The target is a DUF6980 domain-containing protein from Acidobacteriaceae.

Target sequence: MRLDKHCCELMATNLAAGETAILYVPKFREYGIRVLDGGSSFIVIEHCPWCGKMLPSRIRDAWFRQIESLGFEMGDEAIPTEFLSDAWWKARPQP

Starting antibody Fv, with heavy (H:) and light (L:) chains each numbered sequentially: VH: QVQLQQSGPELVRPGVSVKISCKGSGYTKGFESAHWVKQSHAKSLEWIGVFSFTIEFGNYNQKFKGRATMTVDKSSSTAYMELARLTSEDSAIYYCARQLFDLDPNDDDVYWGQGTSVTVSS VL: DIVLTQSPASLAVSLGQRATISCRASESLLSSGKNYLNWFQQKPGQPPKLLISAASTRESGVPARFIGSGSGTDFSLNIHPVEEDDTAMYFCQQTKSKNRTFGGGTKLEIK

Folding the sequences together gives this model.
Amino acid sequence: MRLDKHCCELMATNLAAGETAILYVPKFREYGIRVLDGGSSFIVIEHCPWCGKMLPSRIRDAWFRQIESLGFEMGDEAIPTEFLSDAWWKARPQP
Amino acid sequence: QVQLQQSGPELVRPGVSVKISCKGSGYTKGFESAHWVKQSHAKSLEWIGVFSFTIEFGNYNQKFKGRATMTVDKSSSTAYMELARLTSEDSAIYYCARQLFDLDPNDDDVYWGQGTSVTVSS
Amino acid sequence: DIVLTQSPASLAVSLGQRATISCRASESLLSSGKNYLNWFQQKPGQPPKLLISAASTRESGVPARFIGSGSGTDFSLNIHPVEEDDTAMYFCQQTKSKNRTFGGGTKLEIK
Repeated sequence: MRLDKHCCELMATNLAAGETAILYVPKFREYGIRVLDGGSSFIVIEHCPWCGKMLPSRIRDAWFRQIESLGFEMGDEAIPTEFLSDAWWKARPQP
Repeated sequence: QVQLQQSGPELVRPGVSVKISCKGSGYTKGFESAHWVKQSHAKSLEWIGVFSFTIEFGNYNQKFKGRATMTVDKSSSTAYMELARLTSEDSAIYYCARQLFDLDPNDDDVYWGQGTSVTVSS
Repeated sequence: DIVLTQSPASLAVSLGQRATISCRASESLLSSGKNYLNWFQQKPGQPPKLLISAASTRESGVPARFIGSGSGTDFSLNIHPVEEDDTAMYFCQQTKSKNRTFGGGTKLEIK
């Protein structure tokens, strides 16, 4: 269906295909390279490996401040589902 | 630039309700919540609660639960706080403080309204 | 509710000297390596302004002469050197619990 918009088509295609170590964390708008240690850690990247453009700023700190403002901590099962995806920061579409 | 404008002063009798508005402008879309804070005669500050525009979720200070009602109108970017059954102890300045996450530029900051004076005359 | 006790209630400091404001919490504000303690400045006729978050992190545009420190239950705000523009009320606030609370405030005057 429609690919999420990223800095270029190659980033979008490779994230969708899932065949490289490149990953994207939508709730944090955070890009990384998966560390191949059997765990879930990754190295944050700031530039696209295909087009070279600087990637959008990470919003991880804002995410934590927003859920804490509403009275939640990381891992709380009561965290609203909007915060589990990019929905919390894509609140309003533009025409 | 972000601007928050609160409704004007209220002079009311005990036992009635007041509804204070807090209208925002000058920002792009993103997550937003509004906090309400009471500042009494002794300059002390009390947090009343928080309400999210984005997910329409609120959390109240137990001291004000049942008397304070927070709502939002997304189309006008206006937050409201209604306080019922007023007594002289409710005479105070009421502030809205809006936490706005903005993607362009990427910023997460808190902006304050100018305050709304409520006077409850006996 | 978590009670925050500020001291002193009022402080007069000569221009260029050091002002120290303390905030003591009724229980620890440290959780997962973070201290949930903010400092606010409120100048006469203005709403409060956030100066310091997480006990020691200065907010954007806050001068380096404002230094927050402490952990757990004991926190302080140090202002050095004090300038005339620092005349204000200063409040600590905890955000560890859902029911946020403020300290009683400290009035700083330049003598």

All structures and outcomes here are model predictions, and none has been checked by experiment.

Q: What does H:H35->F do?

A: In CDR-H1, H:H35 hydrogen-bonds to S69 on a target helix (unprefixed residues are the target's). Predicted binding is essentially unchanged, so the parent sequence stays. Phenylalanine makes no steady contact and H:Q99 also loses its bond to S69, though new contacts with W88 and D76 may compensate.

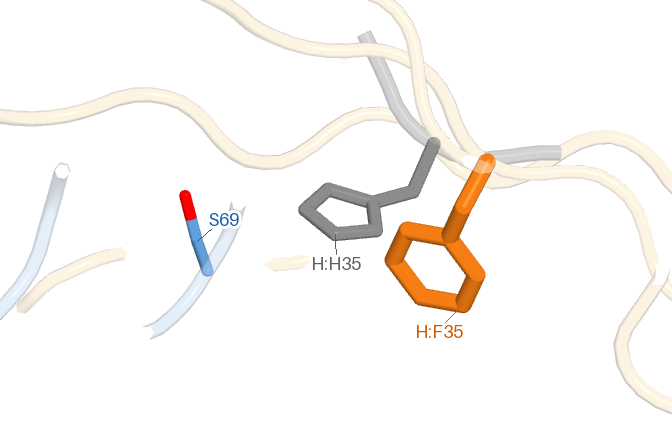
H:H35->F near S69, with the old side chain gray, the new one orange and the target blue. The close-ups each come from a single predicted structure, whose polar contacts are dashed; some don't hold up in repeat predictions, and the text doesn't count them.

Q: How do H:F57->T and L:R100->K fare together?

A: H:F57 in CDR-H2 packs against F72, while L:R100 in CDR-L3 hydrogen-bonds to the backbone of E68 and S69. The design is predicted to bind about as well and is not kept. Threonine only grazes L70 and P80, but lysine retains the E68 bond, perhaps preserving enough of arginine's role.

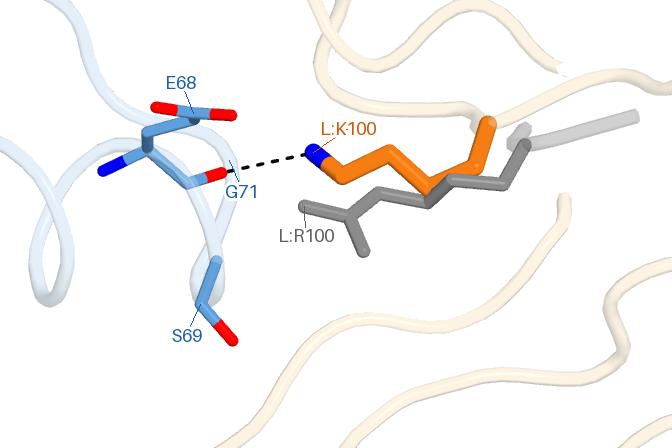
L:R100->K with E68, S69 and G71.

Q: What about H:G30->T, H:F31->V and H:F101->I?

A: H:G30 has no steady contact. H:F31 lies against Q66, L70, F83 and W88, and H:F101 in CDR-H3 against I59, A62 and W88. Predicted binding is improved, and this becomes the parent sequence. Threonine brushes W89, A91 and R92, valine meets Q66, W88 and W89, and isoleucine meets Q66. H:T54 and H:L103 now reach W88, so smaller side chains may let the loops settle closer, although no mutation can be credited alone.

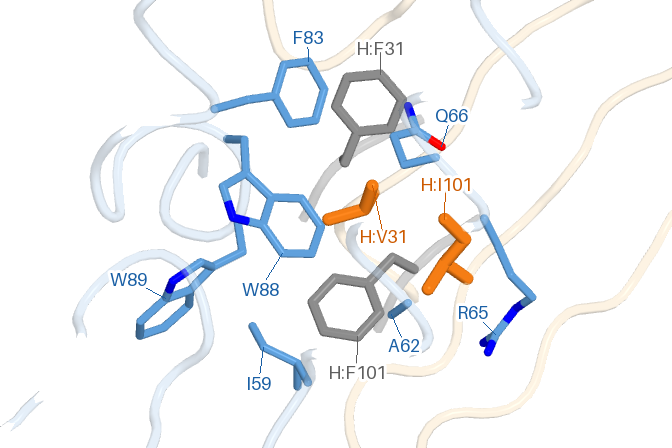
H:F31->V and H:F101->I near Q66, W88 and W89.

Q: What follows from H:I55->P with H:I101->N?

A: H:I55 in CDR-H2 covers P80, E82 and F83, and H:I101 rests on Q66. This design is predicted to bind worse and is dropped. Proline keeps the same partners, while asparagine bonds to R65 and, through its backbone, R92. H:V31 loses Q66 and W88, and H:S33 loses S69, suggesting that one or both mutations unsettle CDR-H1.

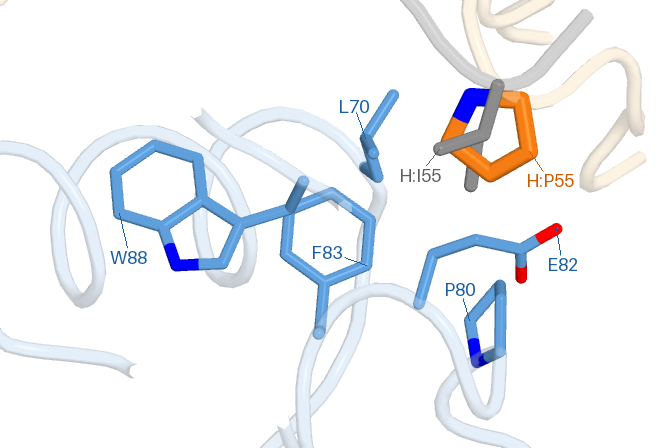
H:I55->P beside P80, E82 and F83.

Q: What is the effect of H:S52->G?

A: H:S52 in CDR-H2 sits against L70. Predicted binding is about the same, and the parent sequence stands. Glycine hardly reaches L70, but H:T30 and H:E32 gain polar contacts with R92, possibly offsetting the loss.

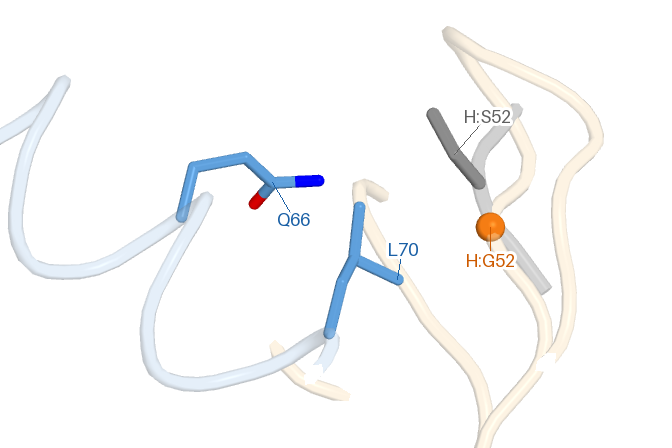
H:S52->G near Q66 and L70.

Q: And its neighbor, H:F53->L?

A: H:F53 has no steady contact with the target. The design is predicted to bind better and is carried forward. Leucine makes no contact either. H:T54 moves from W88 to A91, H:L103 leaves W88, and H:N106 bonds to the R58 backbone. These shifts do not clearly explain the gain.

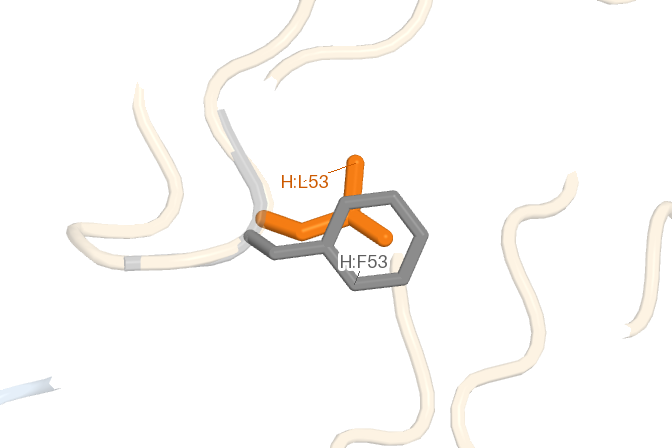
H:F53->L, with no target residue close enough to draw.

Q: What happens with H:S33->D?

A: H:S33 in CDR-H1 hydrogen-bonds to S69. Predicted binding is improved, giving a new parent sequence. Aspartate bonds to both Q66 and S69, while H:Q99 lets go of S69. A carboxylate accepts hydrogen bonds through either oxygen, which probably suits these donors one helical turn apart.

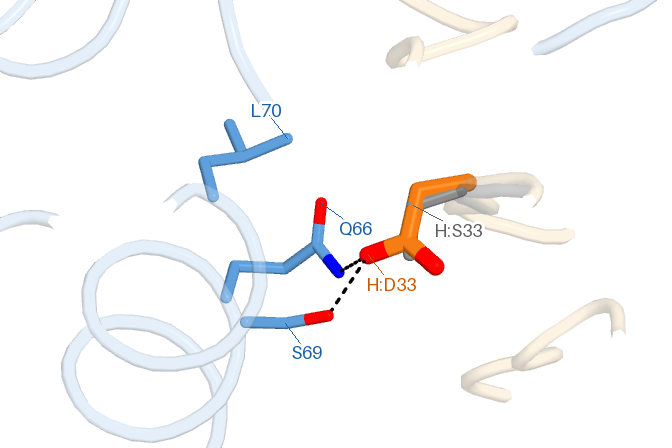
H:S33->D with Q66, S69 and L70.

Q: How does H:K29->D combine with L:K98->R?

A: H:K29 in CDR-H1 barely reaches the like-charged R92, and L:K98 in CDR-L3 rests on G71. The pair is predicted to bind better, and both mutations are kept. Aspartate forms a salt bridge with R92, and its backbone bonds to that of P93. Arginine packs against G71 and F72, bonds to the G71 backbone and pairs with D76. Complementary charge plausibly helps at both sites, but their shares cannot be separated.

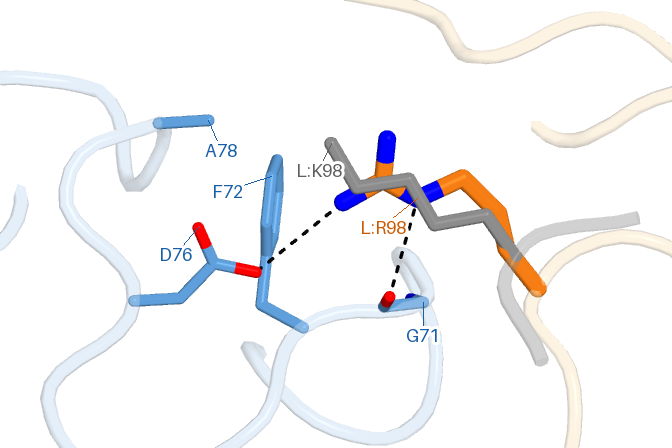
L:K98->R with G71, F72 and D76.

Q: What does L:S31->K change?

A: L:S31 in CDR-L1 makes no lasting contact. Predicted binding is effectively unchanged, so serine stays. Lysine forms a salt bridge with E73, but a pair at the interface edge may gain little over interacting with water.

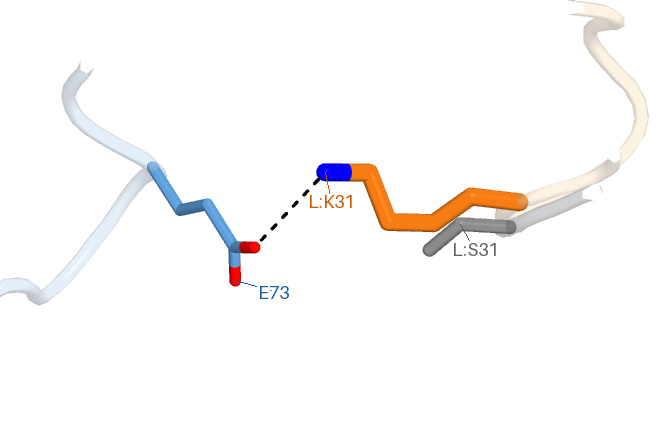
L:S31->K and E73.

Q: What comes of H:E32->V, H:L103->V and L:Y36->E?

A: H:E32 grazes Q66, and L:Y36 in CDR-L1 grazes E68. H:L103 in CDR-H3 packs against I59, W89 and R92, with a backbone bond to R29. Predicted binding is greatly reduced, and the design is discarded. H:V32 has no steady contact, while H:V103 keeps most partners, trading W89 for W88. L:E36 puts negative charge beside E68, making repulsion a likely contributor, though it is not tested alone.

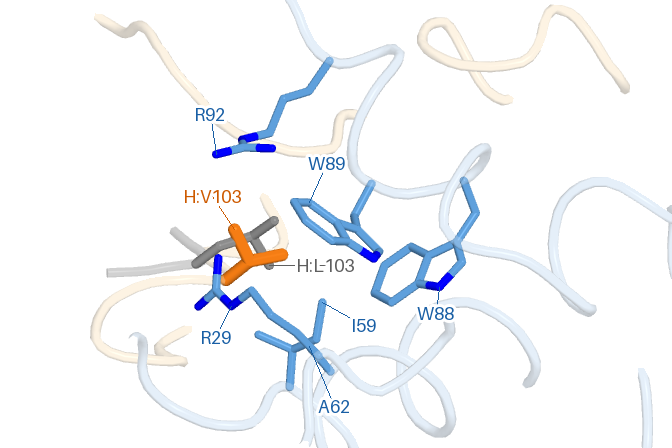
H:L103->V among R29, I59, W88, W89 and R92.

Q: What does L:R100->L do?

A: L:R100 hydrogen-bonds to the backbone of E68 and S69. The design is predicted to bind worse, so arginine remains. Leucine makes no steady contact. Since the earlier lysine-containing design is tolerated, this site probably favors a long, positive donor for backbone carbonyls near the helix end.

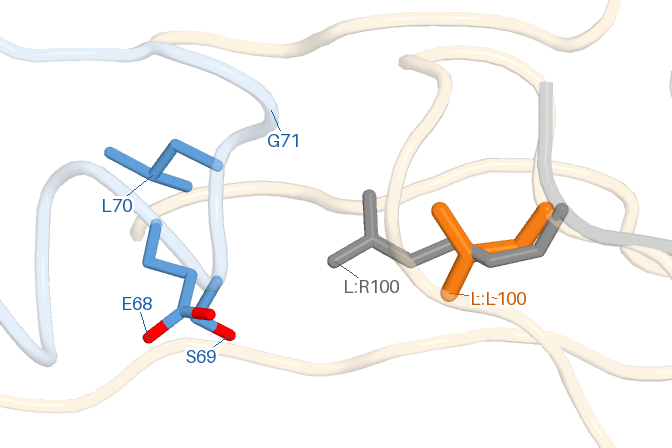
L:R100->L near E68, S69, L70 and G71.

Q: How about H:Q99->L?

A: In the current parent sequence, H:Q99 in CDR-H3 again bonds to S69. Predicted binding is roughly unchanged, and the mutation is not adopted. Leucine packs against R65, as does H:I101, while H:H35 bonds to the S69 backbone. These contacts may replace what glutamine supplies.

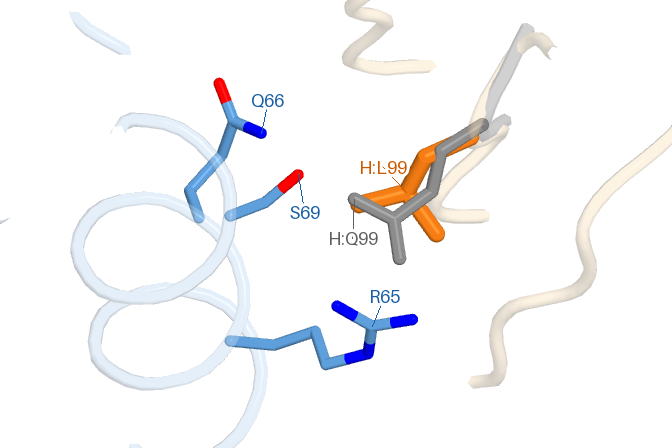
H:Q99->L with R65, Q66 and S69.

Q: What is the result of H:N59->H with L:R98->L?

A: H:N59 in CDR-H2 bonds to the L70 backbone, and L:R98 engages G71, F72 and D76. This design is predicted to bind far worse and is set aside. Histidine keeps the L70 bond, but leucine only skims L70 and G71, and bonds to P93, S69 and E68 disappear elsewhere. Losing arginine's reach and charge is the likelier cause, though histidine may contribute.

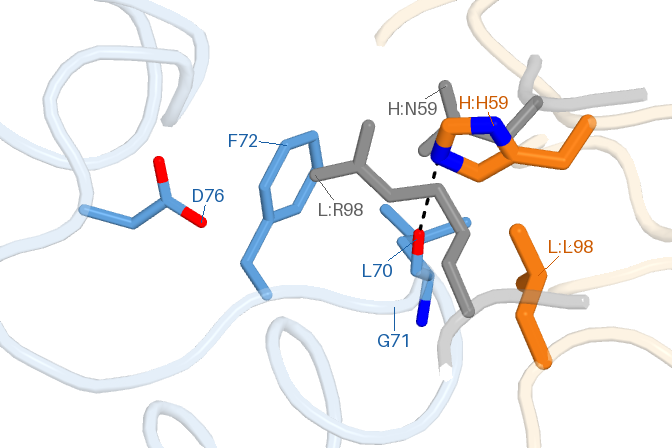
L:R98->L and H:N59->H near L70, G71, F72 and D76.

Q: What happens with H:D102->P?

A: H:D102 in CDR-H3 has no steady target contact. Predicted binding is much the same, leaving the parent sequence in place. Proline makes no contact either, and the loop apparently accommodates its rigidity.

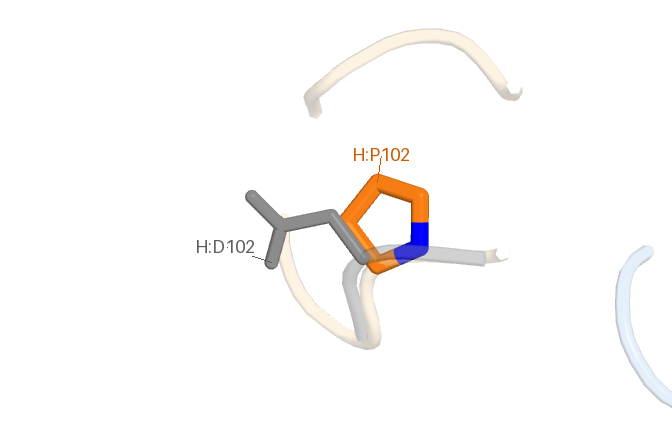
H:D102->P, with no target residue close enough to draw.

Q: And H:I101->T?

A: H:I101 packs against Q66. The design is predicted to bind similarly, and isoleucine is retained. Threonine touches A62 and bonds to Q66, while H:D33 loses its Q66 bond. One hydrogen bond seems simply to replace another.

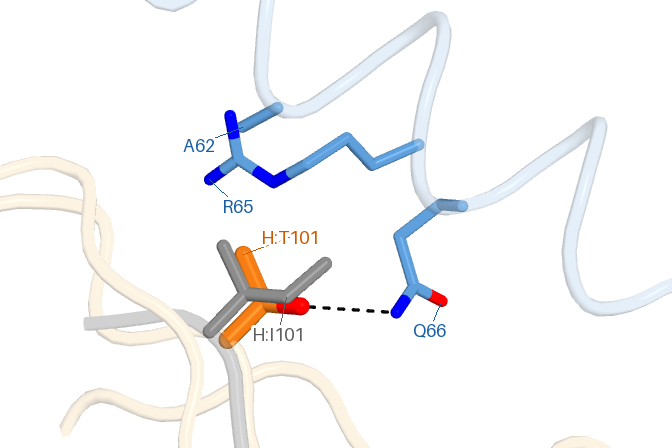
H:I101->T with A62, R65 and Q66.

Q: How do H:I55->W and H:D108->T fare?

A: H:I55 covers P80, E82 and F83, while H:D108 in CDR-H3 packs against R65 and forms a salt bridge with it. Predicted binding is reduced, and neither mutation is kept. Tryptophan spreads over L70, P80, F83 and W88, and threonine offers R65 an uncharged hydrogen bond. H:D29 loses R92 and P93. Added bulk, lost charge or both could be responsible.

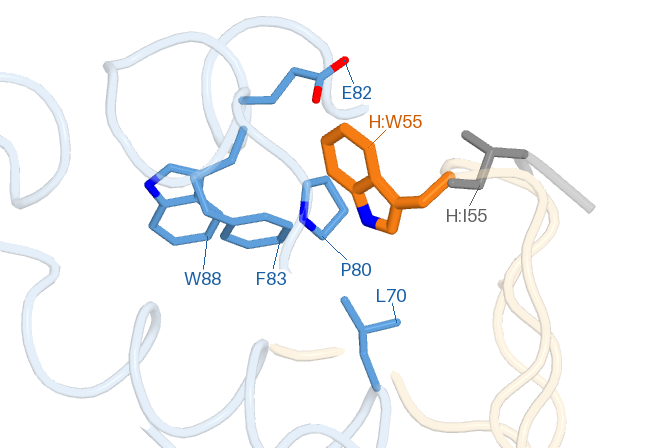
H:I55->W near L70, P80, F83 and W88, with the old binder laid onto the new pose.

Q: What about H:L103->H, H:D107->R and L:R98->W?

A: H:L103 contacts R29, I59, W89 and R92, H:D107 in CDR-H3 grazes R65, and L:R98 engages G71, F72 and D76. The design is predicted to bind much worse and is dropped. The pose shifts: histidine lies against S57 and I59, H:R107 has no steady contact, and tryptophan keeps only G71. H:D29 again loses R92 and P93. Several anchors go together, so the blame cannot be assigned to one mutation.

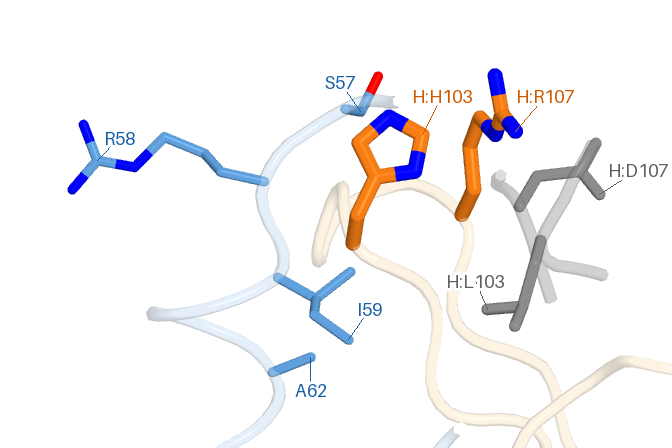
H:L103->H and H:D107->R near S57, R58, I59 and A62, with the old binder laid onto the new pose.

The best design overall carries H:K29->D, H:G30->T, H:F31->V, H:S33->D, H:F53->L, H:F101->I and L:K98->R. It is predicted to bind far better than the starting antibody, with moderate confidence in the modelled interface.

Final sequence: VH: QVQLQQSGPELVRPGVSVKISCKGSGYTDTVEDAHWVKQSHAKSLEWIGVFSLTIEFGNYNQKFKGRATMTVDKSSSTAYMELARLTSEDSAIYYCARQLIDLDPNDDDVYWGQGTSVTVSS VL: DIVLTQSPASLAVSLGQRATISCRASESLLSSGKNYLNWFQQKPGQPPKLLISAASTRESGVPARFIGSGSGTDFSLNIHPVEEDDTAMYFCQQTKSRNRTFGGGTKLEIK

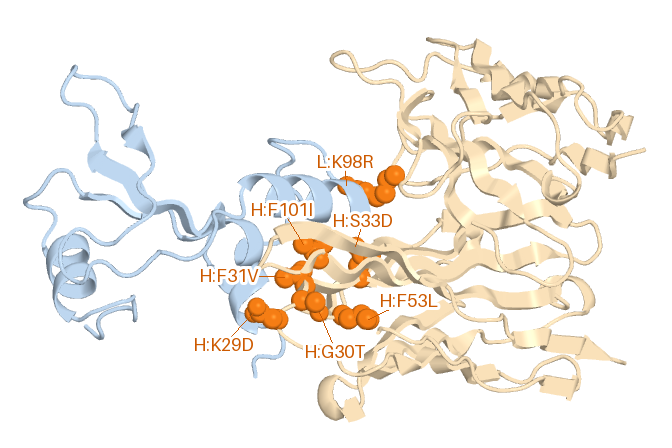
The final complex, with the target pale blue, the binder pale orange and side chains that differ from the start as orange spheres.

For this target, the predictions favor polar partners along the R65 to L70 helix, especially an aspartate at H:33 for Q66 and S69 and a long, positive donor at L:100 for the backbone. They also favor matched charges: acidic H:29 and H:108 facing R92 and R65, and arginine at L:98 reaching G71, F72 and D76. Medium-sized aliphatic side chains at H:31, H:55 and H:103 suit the nonpolar surface of I59, P80, F83, W88 and W89, while H:101 accepts isoleucine or threonine. Much of the charge and packing evidence comes from combined mutations.

The predictions argue against leucine at L:100 and, less directly, against hydrophobic replacements at L:98, an acid beside E68, proline or tryptophan at H:55, and removing the charge at H:108. An extra peripheral salt bridge, as with E73, brings no clear predicted gain.